# Design review: a nanobody against a probable Fe(2+)-trafficking protein

The surface this nanobody covers is a group of helices and a proline-rich loop, where exposed hydrophobic side chains lie among polar and charged ones. It belongs to a probable Fe(2+)-trafficking protein from Chloroflexota.

Target sequence: MTRETKTITVVQCVKLGQELPALDRPPFPGPLGQRIYDEISKYAYSQWQDQARLLINHYGLNMADPRSQEFLFEQMEAFLFDEGSGAAVAGAPVAGGKGGPARK

Starting binder: QLQLVESGGGLVQAGGSLRLSCTASGFSFIMGWFRQGPGKEREFVASIYYSSSPTYYADSVKGRFTISRDNAKNTLYLQMNSLKSEDTAVYYCAAFTFIPLGPLDFDEYWGKGTRVTVSS

Backbone model:
């Protein structure tokens, strides 16, 4: 290995709370794709990809349907950037949860 | 496979207007415009979701450019007003669609581009 190691681009990952390797490029065009590139590590994005597969299987999503893609896109944004995103899998303890909307 | 065909590029005087169109061969969730000026890297211009909201713009074009789409025609538009010489570029239509295969990722599709030249 040479002394001038090639820099690995890193990002202060808002999901995982530490400096980690960045994605190679924005995953899609636009400010949200750029925000993911700037703020989400490739490891956190990989966690989202695992979650997305579970959602597709659980809901039987038809990915040729634009509404399924909109649903997943909303889930991605919440998973990566929701302030409770680290606890979303653990059922984030929202204070209003006990008196919240009926679970239909 | 999704195909994108741009049209509407040309030569226009500074301060003028131009409308770009991009026809897609099928459904796309996110569509957008990018541009590449002489000697520059490709840069984001604007994007729009299937539901026509939200829309996003690069700061350099806010207030001057308007992105829209007609899902019945699978067509994306970019209305460019108050054009400046720095808007001179090849403009690319882009589309992104979720693909639930292997590593989950967005498939990206690009048109061949349409050239816009703004003369002063």

All structures and outcomes are computed, with each effect drawn from a comparison of predicted complexes rather than from measurement. Numbering is sequential along each chain and follows no antibody scheme. Each round applies its swaps to the reference, the best design up to that point.

## 1. Positions 56, 100 and 103

Following Y to M at position 56, P to Y at 100 and P to S at 103, the target is predicted to be bound far better than by the starting design. In the binder's long CDR3 loop, P100 touches only target M63, whereas Y100 also reaches R53 and I56. Binder M56 keeps the contact with target P31, S103 gives up a marginal one with target R53, and F98 gains target M76. The tyrosine's longer reach is a plausible cause, though it is not isolated. All three swaps carry forward.

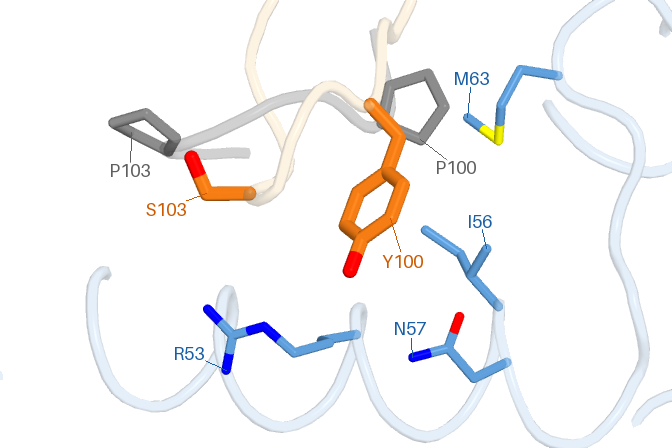
P to Y at position 100 and P to S at 103, with old side chains gray, new ones orange, and target R53, I56, N57 and M63 blue. The close-ups each come from a single predicted structure, whose polar contacts are dashed; the discussion ignores those that don't recur across predictions.

## 2. Positions 56, 100 and 102

With M to Y at position 56, Y to F at 100 and G to P at 102, the modelled complex shows impaired binding. Binder F100 holds target M63 but loses R53 and I56, and binder L104 leaves target W48. Contacts at positions 56 and 102 are unchanged. The missing hydroxyl may help seat the ring, or the proline may constrain the loop. The reference stays.

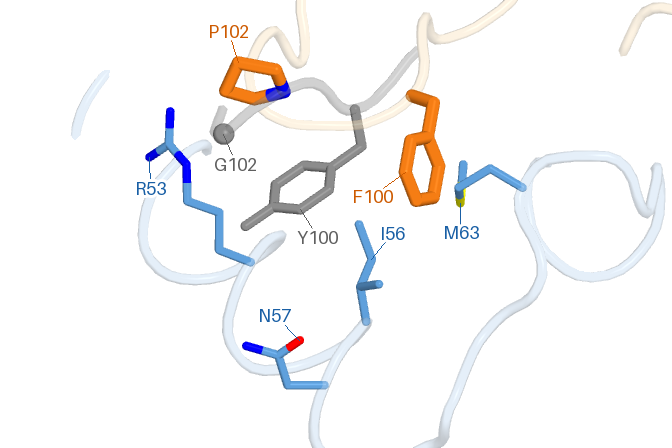
Y to F at position 100 and G to P at 102, beside target R53, I56, N57 and M63.

## 3. Positions 27 and 104

If F to Y at position 27 and L to S at 104 are built in, the target is expected to find the binder a far looser partner. Binder L104 lies against target W48 and A52 and makes a backbone hydrogen bond to Q49. Serine exchanges all of this for target Y45, binder Y27 loses target Q69, and the pose shifts. The leucine may therefore be a hydrophobic anchor for the loop. Neither swap is kept.

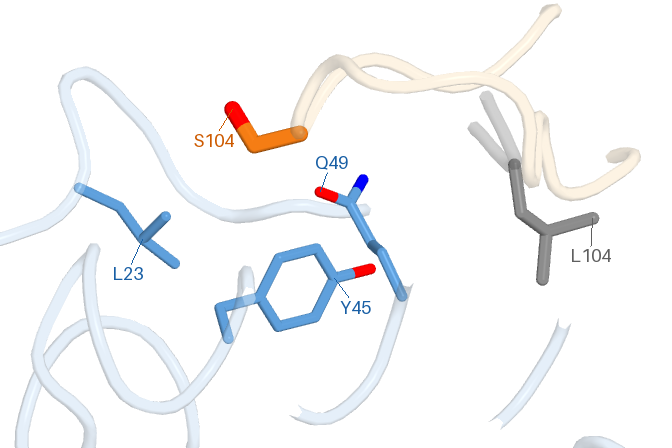
L to S at position 104 near target L23, Y45 and Q49, with the old binder laid onto the new pose.

## 4. Positions 50, 96 and 100

Swapping Y to V at position 50, F to D at 96 and Y to F at 100 is predicted to destabilize the complex greatly. In the reference, binder Y50 rests on target P66, F96 on target P29, and Y100 on target R53, I56 and M63. The variant cannot be placed reliably, so its contacts are unknown. A charge against the nonpolar ring of target P29 is one likely cost. The reference stands.

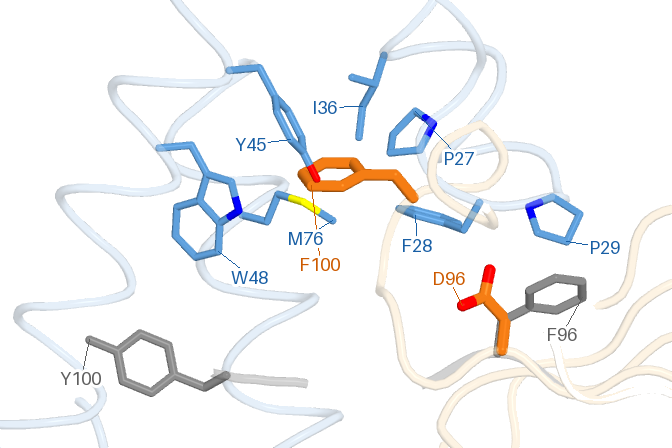
Y to F at position 100 and F to D at 96, laid onto the earlier pose, with target residues including F28, P29, W48 and M76.

## 5. Positions 50, 100 and 102

With Y to L at position 50, Y to F at 100 and G to A at 102, the computed grip loosens sharply. Binder L50 only grazes target P66, and F100 and A102 have no lasting contact. Binder F98 also loses target Q69, and L104 loses target W48. New contacts from binder I30, S47 and Y49 to target P29 apparently cannot replace CDR3's hold on the helices. The swaps are dropped.

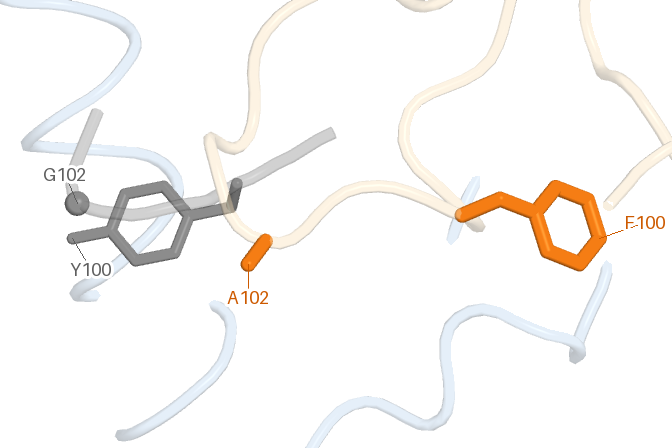
Y to F at position 100 and G to A at 102, with the old binder laid onto the new pose and no target residue close enough to draw.

## 6. Positions 56 and 100

For M to Y at position 56 and Y to V at 100, the predicted verdict is a loss. Binder Y56 touches target G30 as well as P31, but the short V100 reaches only target M63, leaving R53 and I56. As in round 2, both positions change together, so the lost coverage is a likely explanation but not a proven one. The reference is retained.

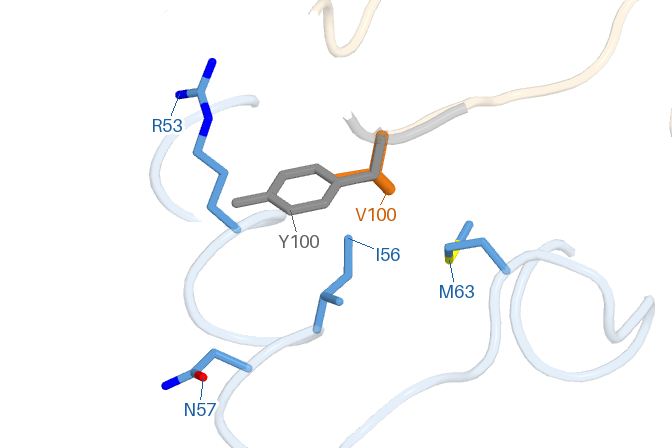
Y to V at position 100, beside target R53, I56, N57 and M63.

## 7. Positions 56, 102 and 103

Following M to F at position 56, G to Y at 102 and S to E at 103, the target is predicted to be bound far worse than by the reference. Binder F56 still meets target P31, Y102 finds no stable partner, and the E103 backbone bonds to target Q49. Meanwhile binder F98, Y100 and L104 lose target M76, R53 and W48, respectively. The new residues may distort the loop that presents these neighbours. Nothing carries forward.

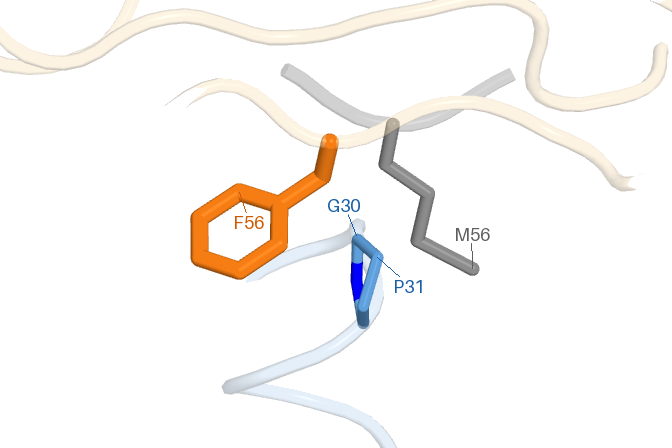
M to F at position 56, beside target G30 and P31.

## 8. Positions 29 and 96

After F to L at position 29 and F to Y at 96, the modelled complex shows improved binding. Binder L29, in CDR1, covers target Q69, E70 and F73 just as phenylalanine does, so a ring seems unnecessary there. At the base of CDR3, Y96 adds target F28 to the existing contact with P29. Either an easier fit or the wider packing could account for the gain. Both swaps enter the reference.

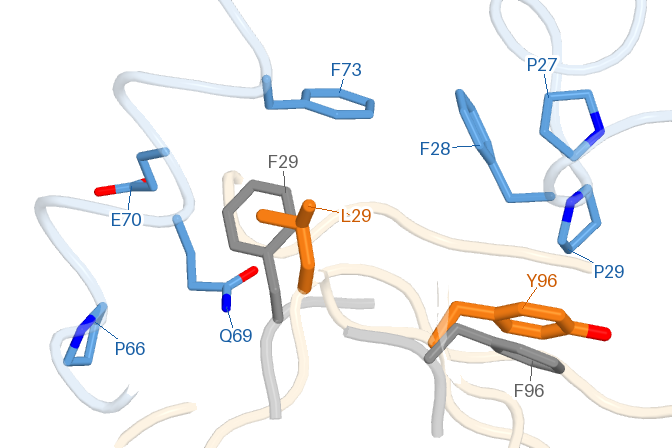
F to L at position 29 and F to Y at 96, with target residues including F28, P29, Q69, E70 and F73.

## 9. Positions 27 and 100

Given F to Y at position 27 and Y to E at 100, the binder is expected to be a much looser partner. Binder Y27 keeps target P66 and Q69. E100 retains target M63 but loses I56, and binder L104 loses both target W48 and its bond to Q49. A carboxylate probably suits this hydrophobic patch poorly, unsettling the rest of the loop. The reference stays.

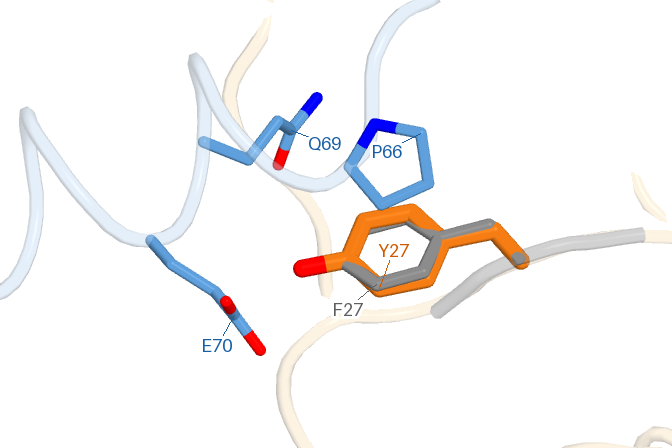
F to Y at position 27, beside target P66, Q69 and E70.

## 10. Positions 100 and 106

Swapping Y to D at position 100 and F to I at 106 strongly destabilizes the predicted complex. Binder D100 lets go of target I56 and M63. Binder F106 spans target F28, F73 and M76, bridging loop and helix, while isoleucine reaches only F28. Binder L104 again loses target W48 and the Q49 bond. Both swaps remove aromatic surface and may share the blame, and neither is kept.

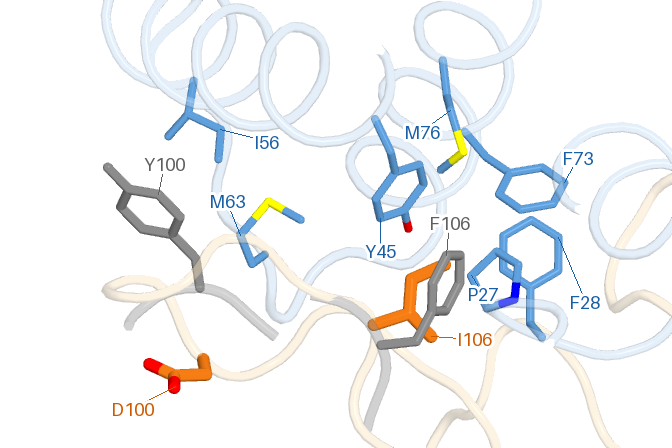
F to I at position 106 and Y to D at 100, with target residues including F28, I56, M63, F73 and M76.

## 11. Positions 30, 54 and 98

With I to M at position 30, P to Y at 54 and F to N at 98, the computed grip loosens greatly. No dependable pose emerges. In the reference, binder I30 touches target F28, P29 and F73, P54 has no regular partner, and F98 nestles among target Q69, L72, F73 and M76. A small polar asparagine is unlikely to fill that mostly hydrophobic site, making it the leading suspect. The swaps are discarded.

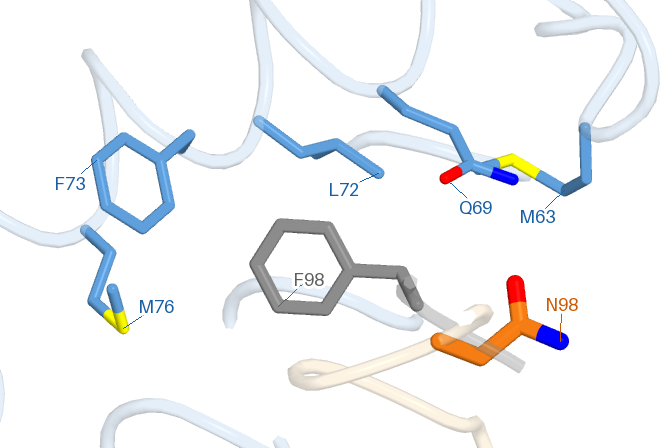
F to N at position 98, among target M63, Q69, L72, F73 and M76.

## 12. Positions 98 and 106

For F to M at position 98 and F to L at 106, the predicted verdict is a large loss. Binder M98 preserves the backbone bond to target Q69 and much of the packing, trading target M76 for M63. L106, like isoleucine, keeps target F28 but loses F73 and M76, and binder Y100 slips off target M63. Hydrophobicity alone seems insufficient at one or both positions. The reference holds.

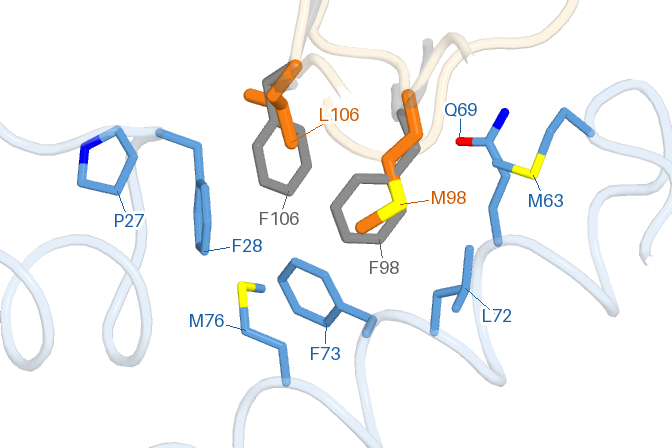
F to M at position 98 and F to L at 106, with target residues including F28, M63, Q69, F73 and M76.

## 13. Positions 27, 49 and 98

Following F to S at position 27, Y to G at 49 and F to W at 98, the target is predicted to be bound about as well as by the reference. Binder S27 loses target Q69 and merely brushes P66, and G49 loses target F73. W98 keeps the phenylalanine's contacts and adds target W48 and M63. The larger ring may offset the two truncations, or those side chains may matter little. The reference is unchanged.

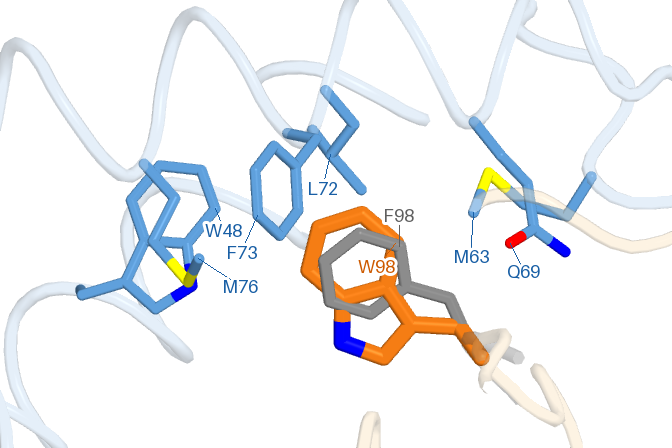
F to W at position 98, among target W48, M63, Q69, L72, F73 and M76.

## 14. Positions 29, 56 and 96

After L to I at position 29, M to R at 56 and Y to K at 96, the modelled complex shows severely impaired binding. Its pose is too uncertain to assign contacts. In the reference, binder L29 lies on target Q69, E70 and F73, M56 on target P31, and Y96 on target F28 and P29. Two positive charges facing that nonpolar, proline-rich stretch are plausibly costly. No swap is retained.

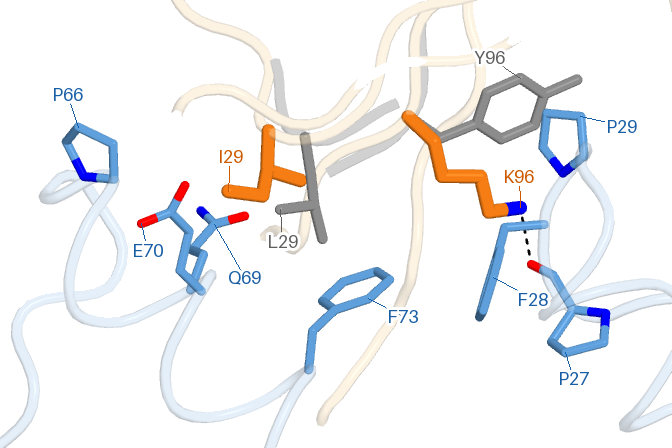
Y to K at position 96 and L to I at 29, with target residues including F28, P29, Q69, E70 and F73.

## 15. Positions 50, 96 and 103

If Y to E at position 50, Y to I at 96 and S to Y at 103 are built in, the target is expected to find the binder a tighter partner. Binder I96 keeps target F28 and P29, and Y103, like serine, only skims target R53. E50 replaces packing on target E70 with a nearby like charge, normally a penalty, and binder L29, F98 and F106 shed some packing. However, binder S51 and S53 in CDR2 gain hydrogen bonds to target E77. These may explain a gain that the swapped residues' own contacts do not. All three swaps carry forward.

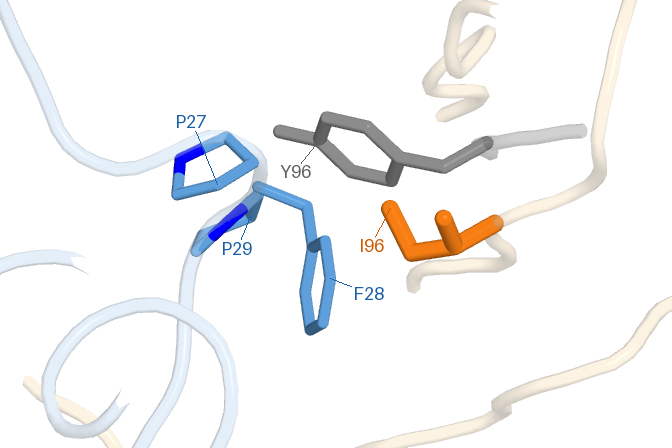
Y to I at position 96, beside target P27, F28 and P29.

## 16. Positions 30, 53 and 102

Swapping I to W at position 30, S to V at 53 and G to A at 102 is predicted to destabilize the complex greatly. Binder W30 leaves target F28 and F73 for P29, perhaps being too bulky to fit between them. V53 touches target L32 but has no hydroxyl, and both serine bonds to target E77 vanish. A102 lacks the glycine's backbone bond to target R53. Any of these could hurt, and the reference stays.

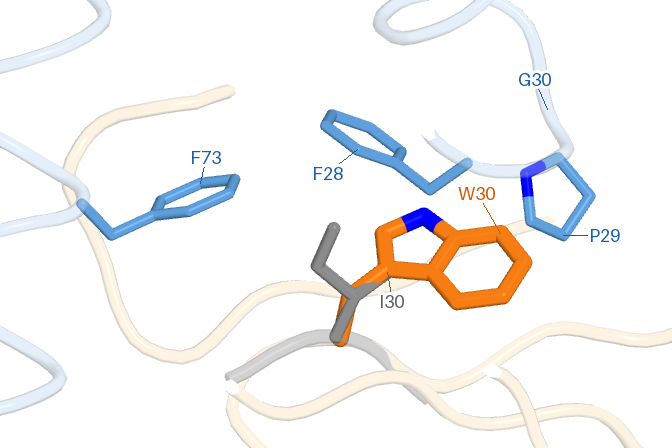
I to W at position 30, beside target F28, P29, G30 and F73.

## 17. Positions 53, 96 and 100

With S to G at position 53, I to D at 96 and Y to F at 100, the computed grip loosens sharply. The binder adopts a different pose, and its G53 has no bond to target E77. D96 moves from target F28 and P29 to Q69, while F100 moves from target I56 and M63 to L72, F73 and M76. This fits the idea that the target loop disfavors a charge at binder position 96, without isolating it. The swaps are dropped.

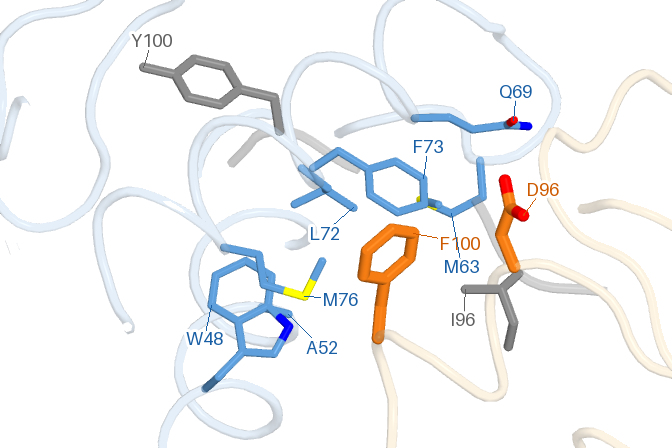
Y to F at position 100 and I to D at 96, with the old binder laid onto the new pose and target residues including Q69, L72, F73 and M76.

## 18. Positions 29 and 97

For L to F at position 29 and T to N at 97, the predicted verdict is a loss. Binder F29 keeps target F73 but trades Q69 for E70. N97 touches target Q69 without the threonine's hydrogen bond, and binder S51 loses its bond to target E77. These polar losses may outweigh the regained contact between binder F98 and target M76. Neither swap is kept.

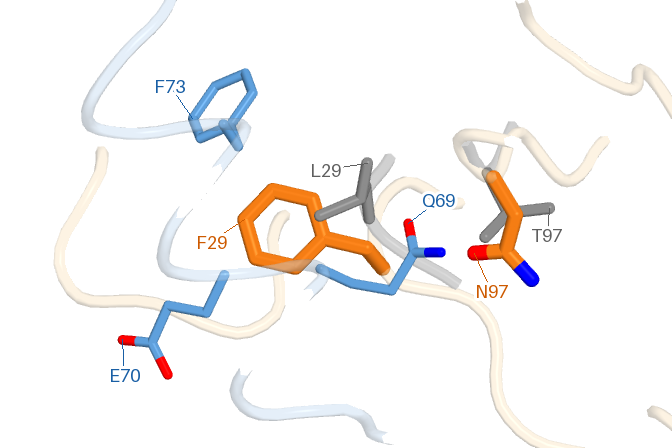
L to F at position 29 and T to N at 97, beside target Q69, E70 and F73.

## What the target favors

The best design is the round 15 variant, which also carries the swaps retained from rounds 1 and 8. It is predicted to bind far better than the start, with a confidently modelled interface.

Final binder: QLQLVESGGGLVQAGGSLRLSCTASGFSLIMGWFRQGPGKEREFVASIYESSSPTMYADSVKGRFTISRDNAKNTLYLQMNSLKSEDTAVYYCAAITFIYLGYLDFDEYWGKGTRVTVSS

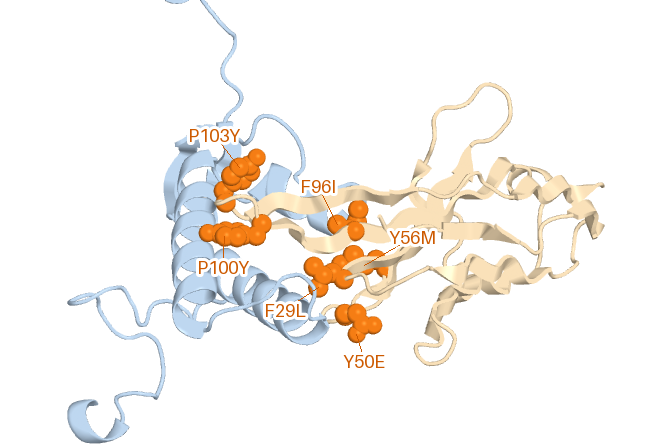
The whole final complex, with the target pale blue, the binder pale orange and side chains that differ from the start as orange spheres.

No swap is tested alone, so each preference is an inference. The predictions favor a CDR3 that spreads large hydrophobic side chains over the target's helices. That means F, or possibly W, at position 98 against target Q69, L72 and F73, and Y at 100 against target I56 and M63. It also means L at 104 against target W48 and A52, and F at 106 between target F28 and M76.

Along target F28 to P31, they favor uncharged packing from binder I30, M56, and I or Y at 96. Binder L29 suits target Q69 and F73. Small polar residues complete the interface, with binder T97 bonding to target Q69, and S51 and S53 to target E77.

The predictions argue against charge at binder position 96, smaller nonaromatic residues at 98 or 106, serine at 104 and tryptophan at 30. Every variant that replaces Y100 or G102 also ranks lower. Positions 27 and 49 appear more open to smaller residues, at least alongside W98.